Engineer: Covering an oily patch on a protein means burying nonpolar side chains without stranding the charges around it. How does that problem look for a nanobody against this DUF2007 domain-containing protein from Bacillota?

The target sequence is MADQEWVELCQVTTEVEKGLIRSALEPYSIEVIFRSFLPSSVYPGLSPIKVFVPRKDLELARRVLAGNKGESGE

The starting nanobody is QVQLVESGGGLVQAGGSLKVSCAASGRTSGIALMAWFRQAPGKEREFVSGITRDGATLYADSVKGRFTISRDNTKNTVSLQMDSLKPEDTAVYYCAALVVFVSGSGRRNVKAYWGQGTQVTVSS

This is the structural model for those sequences.
Amino acid sequence: MADQEWVELCQVTTEVEKGLIRSALEPYSIEVIFRSFLPSSVYPGLSPIKVFVPRKDLELARRVLAGNKGESGE
Amino acid sequence: QVQLVESGGGLVQAGGSLKVSCAASGRTSGIALMAWFRQAPGKEREFVSGITRDGATLYADSVKGRFTISRDNTKNTVSLQMDSLKPEDTAVYYCAALVVFVSGSGRRNVKAYWGQGTQVTVSS
């Protein structure tokens, strides 16, 4: 795992969103990992959860998720 | 923001069929996945089915072969055709949308939005 380059795809804030992201990428065999600096159980909403995918999958993952230009949903 | 409205729930006999639909409105162009969840009394909300922006479909093992998800791309409407219904399919069915927002800096933020749910009751 440490020899694979992981790049940030997006940010989520809740455990439900983590599950949905993993589910959205699963049909395309895209692995995901999550990193958070602060425990969300103690500080909900203070630190977003970053979602990483392998660099080789970044463009496909972006196409699957397709985002529109705009402000964050908060 | 995104608003989701479910419809099509009701009472049906075991072995019967029912179709539920979810219409998305508002800032819908960022929807990456639309999904159905369900929650039976005394149980946790569970994933049922989903469809990605590209049209790839997902099903929980408990509904594979019986349920079919489809999407009307022109109207942001997703439907779940439920065949061979069983009493254990009785639940409130919730529509969910996973929405991607891209900020001015290019950062992608993801939020889930939920409908109010529609009741499906399968009698034995």
């Amino acid at each position: 795992m440490a020899d694979q380059e992981w790049v940030e795809l997006c940010q989520v804030t809740t455990e439900v969103e983590k599950g949905l992201i993993r589910s959205a990428l699963e049909p395309y065999s895209i692995e995901v990992i999550f990193r958070s600096f602060l425990p969300s159980s103690v500080y909900p909403g203070l630190s977003p959860i970053k979602v990483f995918v392998p660099r080789k999958d970044l463009e496909l993952a972006r196409r699957v998720l397709a985002g529109n230009k705009g402000e964050s949903g908060e | 923001q995104v608003q989701l409205v479910e419809s099509g729930g009701g009472l049906v006999q075991a072995g019967g069929s029912l179709k539920v639909s979810c219409a998305a409105s508002g800032r819908t162009s960022g929807i990456a996945l639309m999904a159905w969840f369900r929650q039976a009394p005394g149980k946790e909300r569970e994933f049922v089915s989903g469809i990605t922006r590209d049209g790839a479909t997902l099903y929980a093992d408990s509904v594979k072969g019986r349920f079919t998800i489809s999407r009307d791309n022109t109207k942001n409407t997703v439907s779940l055709q439920m065949d061979s219904l069983k009493p254990e399919d009785t639940a409130v069915y919730y529509c969910a949308a996973l929405v991607v927002f891209v900020s001015g800096s290019g950062r992608r933020n993801v939020k889930a939005y939920w409908g109010q749910g529609t009741q499906v009751t399968v009698s034995s």

Analyst: The site spans two helices, a strand and nearby loops, mixing hydrophobic residues with glutamates and arginines. All structures and outcomes here are computed, and none is measured. Numbering runs sequentially along each chain, with no antibody scheme.

Engineer: What does L58K do in the binder's CDR2?

Analyst: It is predicted to bind more weakly than the starting design. Leucine rests against target S23 and P27, while the lysine variant has no reliable pose. Losing that packing may be costly in this setting.

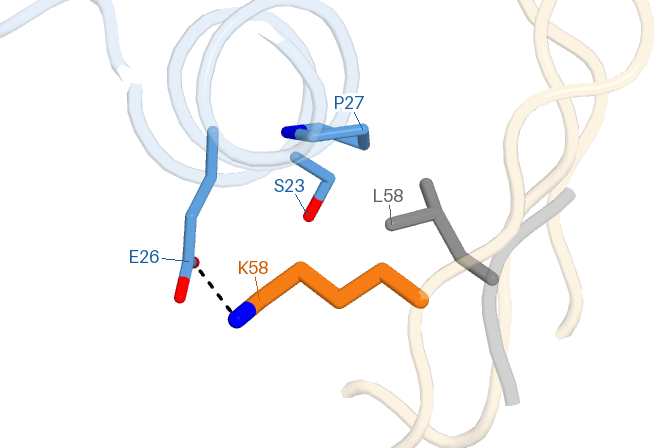
L58K beside target S23, E26 and P27, with the old side chain gray, the new one orange and target residues blue. In every panel, a dashed line is a polar contact in that particular model; the discussion ignores those that don't recur across predictions.

Engineer: And A56G, in the same loop?

Analyst: That is predicted to impair binding. Alanine's methyl group meets target P27 and Y28. Glycine removes it and loosens the backbone, either of which could explain why no convincing complex emerges.

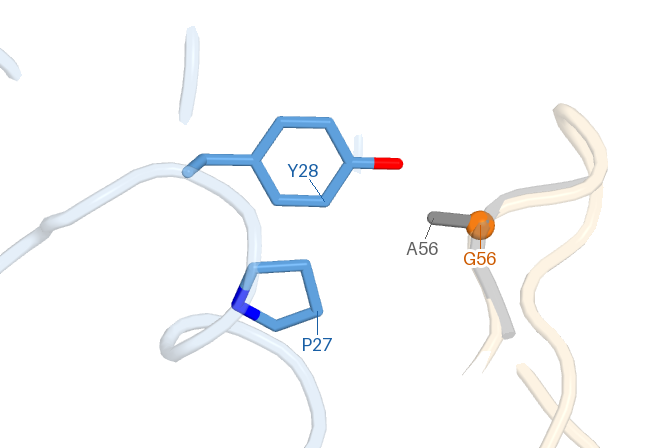
A56G near target P27 and Y28, with the variant overlaid on the earlier pose.

Engineer: What about S29T in CDR1?

Analyst: Predicted binding is essentially unchanged, so the starting design remains the current lead. Serine's hydrogen bond to target N68 disappears, as do binder F101's packing on target E71 and binder V102's backbone bond to target G70. These contacts with the target's tail appear dispensable.

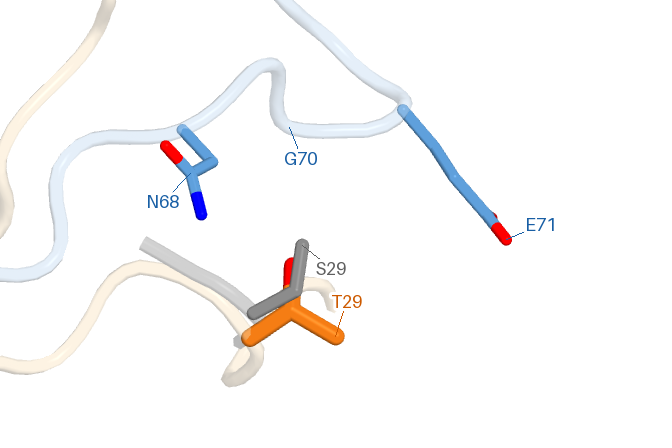
S29T with target N68, G70 and E71.

Engineer: How does A32S fare, also in CDR1?

Analyst: The variant is predicted to bind more weakly. Alanine sits against target L65, and with serine the pose becomes uncertain. A hydroxyl probably gives up water there without finding a replacement partner.

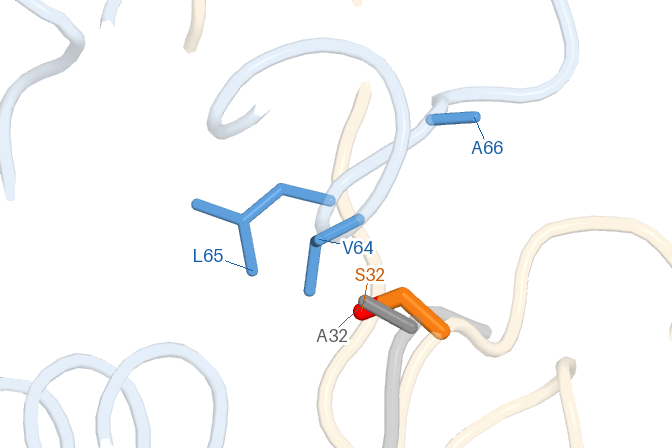
A32S with target V64, L65 and A66.

Engineer: What happens with V102Y in CDR3?

Analyst: Tyrosine is predicted to impair binding. Valine lies along target G67, N68 and K69, with backbone hydrogen bonds to N68 and G70. The much larger ring may not fit, though there is no dependable structure to show it.

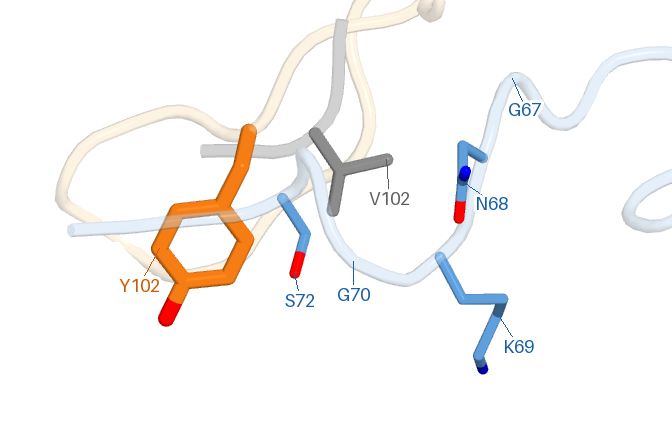
V102Y with target G67, N68, K69, G70 and S72.

Engineer: Suppose G30V and L33R in CDR1 come with S103T in CDR3?

Analyst: Together they are predicted to bind far more weakly, with no settled pose. Binder G30 and S103 only graze the target, whereas L33 packs against target L20 and A24. A charge on that nonpolar surface is a plausible cause, but the mutations cannot be separated.

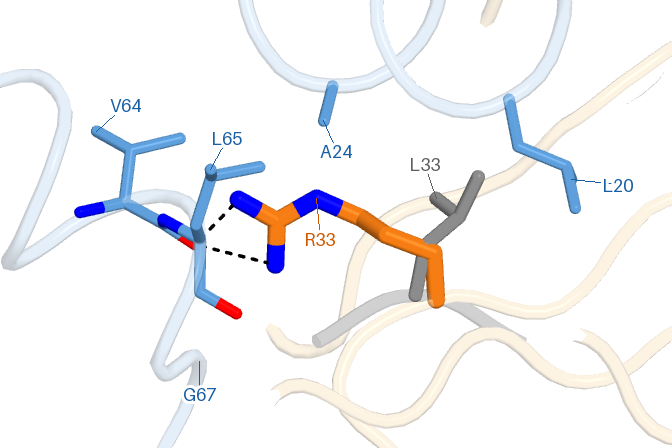
L33R with target L20, A24, V64, L65 and G67.

Engineer: And L98V in CDR3?

Analyst: This is predicted to impair binding severely. Leucine reaches target L20 and I21 on the helix face, and the valine variant cannot be placed with confidence. Valine is shorter and branches closer to the backbone, so it probably leaves a gap despite being hydrophobic too.

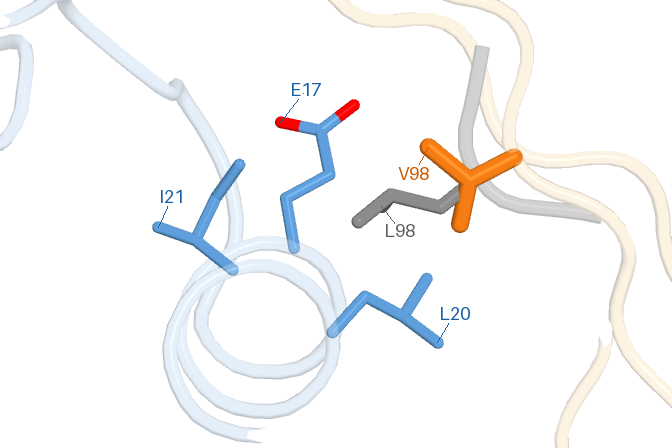
L98V with target E17, L20 and I21.

Engineer: What does R107I do, further along CDR3?

Analyst: It is predicted to bind far more tightly and becomes the current lead. Arginine lies against target Q11, whereas isoleucine packs on L9, C10 and L65, and the whole pose shifts. Binder T52 gains packing on target Y28, and binder R53 hydrogen-bonds to the backbone of target L65 and meets G67. Binder S29, V100 and F101 lose contacts with the tail. The likely benefit is a branched hydrocarbon covering the nonpolar patch between strand and helix.

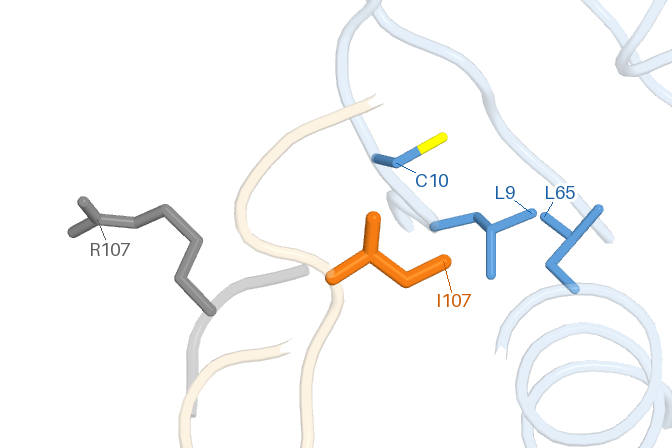
R107I with target L9, C10 and L65, the old binder overlaid on the new pose.

Engineer: With I107 kept, what about L33F, L58K and S105G together?

Analyst: The combination is predicted to improve binding, and all three carry into the current lead. Binder F33 keeps target L20 and A24 and adds S23. Binder K58 trades packing on target P27 for a hydrogen bond to S23 and a salt bridge with E26. Binder G105 makes a backbone hydrogen bond to target R62, which serine only brushed, while binder R53 loses target A66. This variant alone cannot assign the credit.

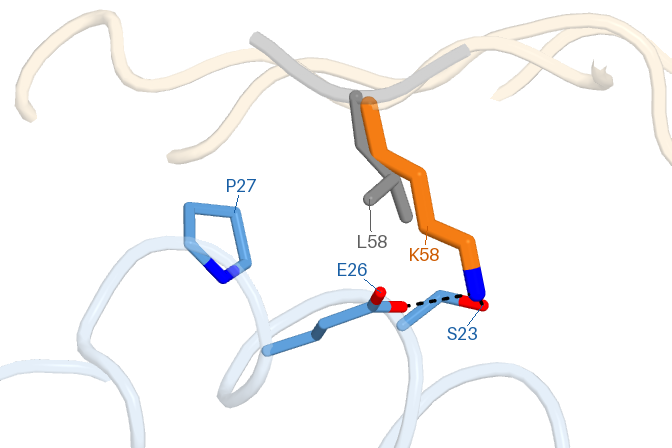
L58K with target S23, E26 and P27.

Engineer: How does A56V do on that background?

Analyst: It is predicted to bind more weakly. Valine touches target P27 and Y28 just as alanine does, but binder K58 loses its packing on target E26. Since glycine also fares poorly, the space seems suited to a methyl group.

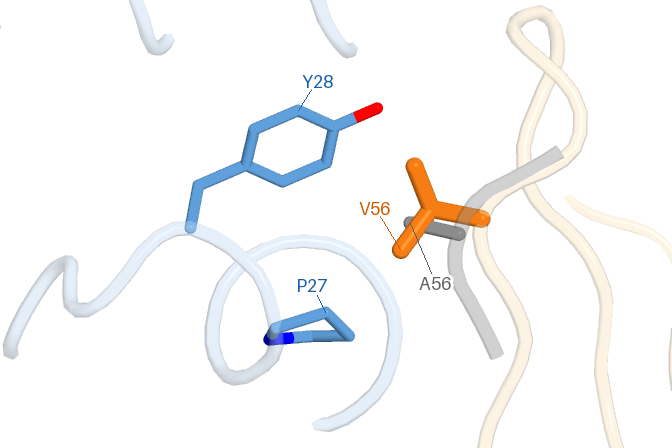
A56V with target P27 and Y28.

Engineer: And F33I, A56G and K111L combined?

Analyst: They are predicted to impair binding sharply, leaving no trustworthy pose. The mutations remove the binder's ring from target L20, S23 and A24, and its methyl from P27 and Y28. K111, in CDR3, scarcely reaches target E17. A56G is already unfavorable alone in the starting design, but each mutation's share here is unknown.

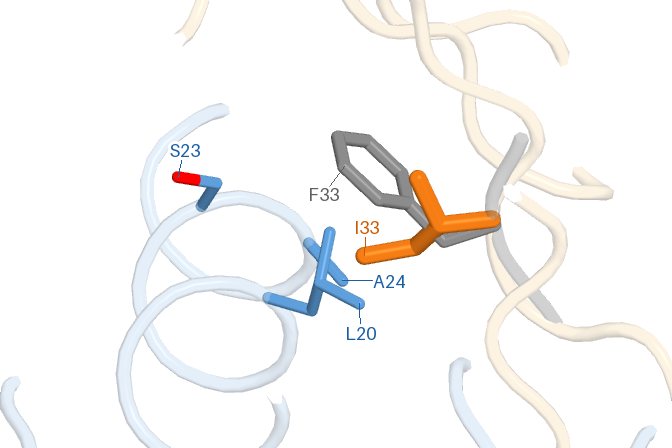
F33I near target L20, S23 and A24, with the variant overlaid on the earlier pose.

Engineer: What if G105S restores the original serine?

Analyst: Predicted binding stays about level, and the current lead keeps glycine. The backbone hydrogen bond to target R62 fades to a glancing contact, so it seems to contribute little.

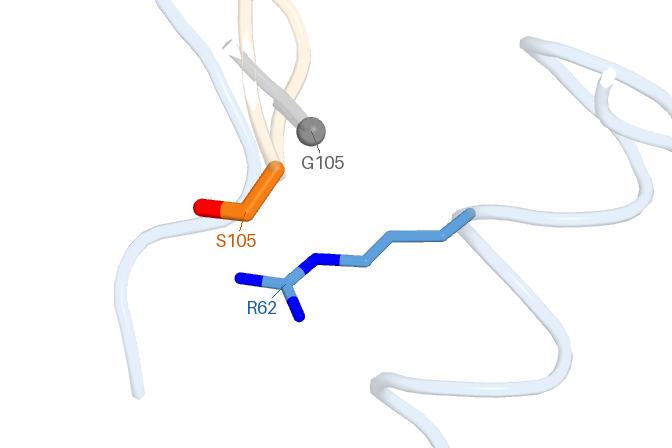
G105S with target R62.

Engineer: What about F33E?

Analyst: Glutamate is predicted to bind much more weakly. It hydrogen-bonds to target S23 and still touches A24, but gives up L20. Binder T52 also loses its packing on target Y28, and binder K58 its bond to S23. A new hydrogen bond apparently cannot repay lost hydrophobic cover and a partly buried charge.

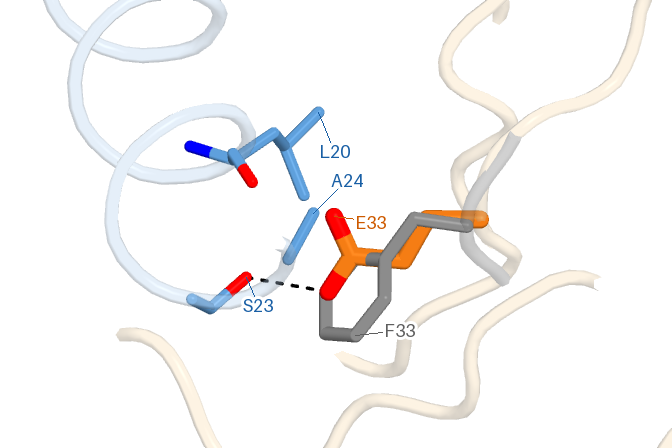
F33E with target L20, S23 and A24.

Engineer: And reverting with K58L?

Analyst: No real change in binding is predicted, so lysine stays. Leucine packs on target S23 and E26 without the hydrogen bond or salt bridge, which may barely offset their cost in lost hydration. Lysine is thus unfavorable in the starting design and neutral here, perhaps because of the shifted pose. With this reversion and G105S each neutral, L33F is the likeliest source of their joint gain.

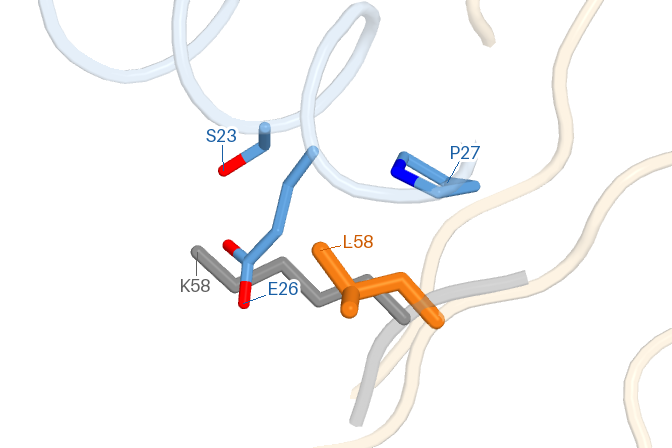
K58L with target S23, E26 and P27.

Engineer: What does K111G do?

Analyst: It is predicted to bind about as well, and the current lead stands. Both residues merely skim target E17, and binder A112 loses its backbone hydrogen bond to it. Neither that bond nor the lysine seems essential.

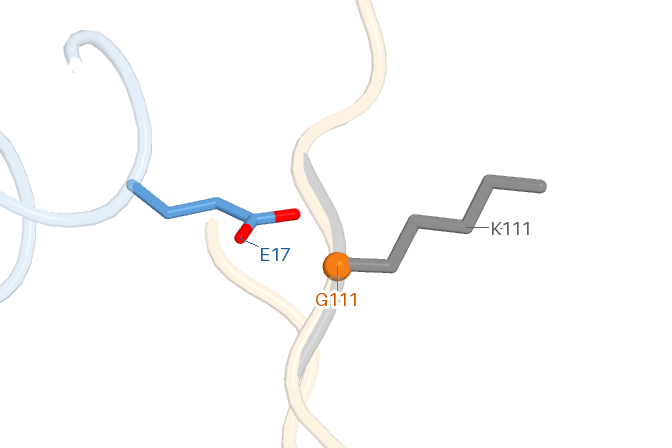
K111G with target E17.

Engineer: How about T52F and T57F in CDR2, with K111R?

Analyst: That variant is predicted to bind far more weakly, and its placement is unresolved. Binder T52 fits against target A24 and Y28 and hydrogen-bonds to Y28, while T57 and K111 are peripheral. Phenylalanine at 52 removes the hydroxyl and may crowd the site, though nothing isolates it.

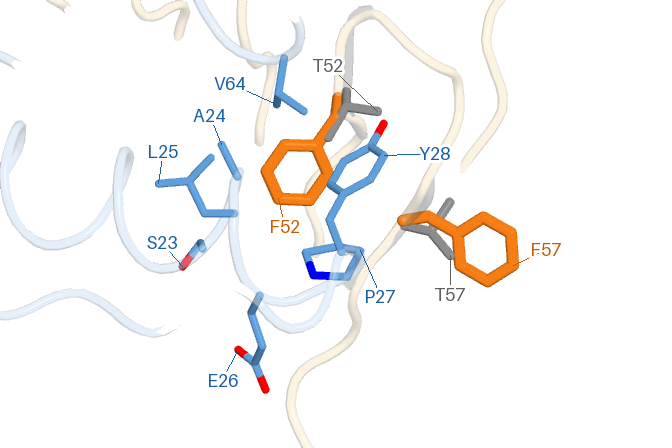
T52F and T57F near target S23 through Y28 and V64, with the variant overlaid on the earlier pose.

Engineer: And A56V, K58Y and K111D?

Analyst: These are predicted to impair binding greatly, without a credible pose. A56V, beside target P27 and Y28, is unfavorable alone. Tyrosine replaces the salt bridge to target E26 with bulk, and aspartate brings a like charge near target E17. Any of these could contribute.

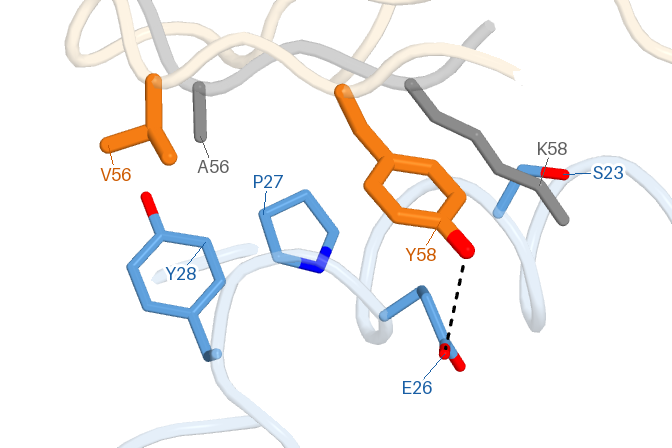
K58Y and A56V with target S23, E26, P27 and Y28.

Engineer: Which design comes out best overall?

Analyst: The one carrying L33F, L58K, S105G and R107I. It is predicted to bind far more tightly than the start, with a confidently modelled interface.

Its sequence is QVQLVESGGGLVQAGGSLKVSCAASGRTSGIAFMAWFRQAPGKEREFVSGITRDGATKYADSVKGRFTISRDNTKNTVSLQMDSLKPEDTAVYYCAALVVFVSGGGIRNVKAYWGQGTQVTVSS

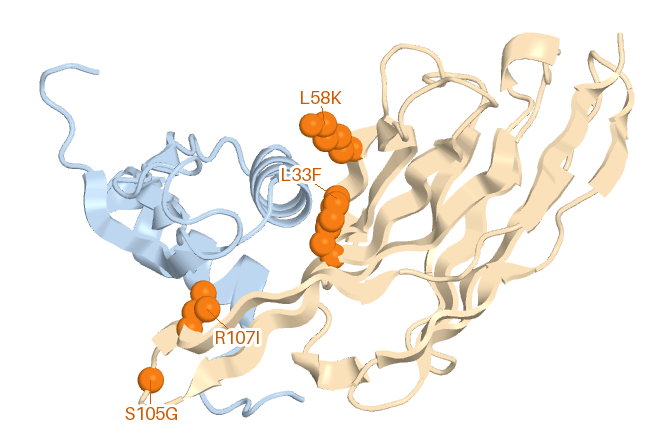
The final complex, with the target pale blue, the binder pale orange and side chains that differ from the start as orange spheres.

Engineer: So what does this target want from a binder?

Analyst: The predictions favor well-fitted hydrophobic cover in two places. One is target L9, C10 and L65, met by isoleucine at binder 107, with a small nonpolar A32 also against L65. The other is the helix face of target L20, I21 and A24, met by leucine at binder 98 and phenylalanine at 33. Beside it, target P27 and Y28 suit alanine at binder 56, and binder T52 supplies packing and a hydrogen bond to Y28.

The edges look more forgiving: in the improved design, binder 58 accepts lysine or leucine, 105 glycine or serine, and 111 lysine or glycine. The predictions argue against charge at binder 33, a hydroxyl at 32, shortening 98, resizing 56 and, at least in the starting pose, tyrosine at 102. They reward nonpolar fit more consistently than added hydrogen bonds or salt bridges.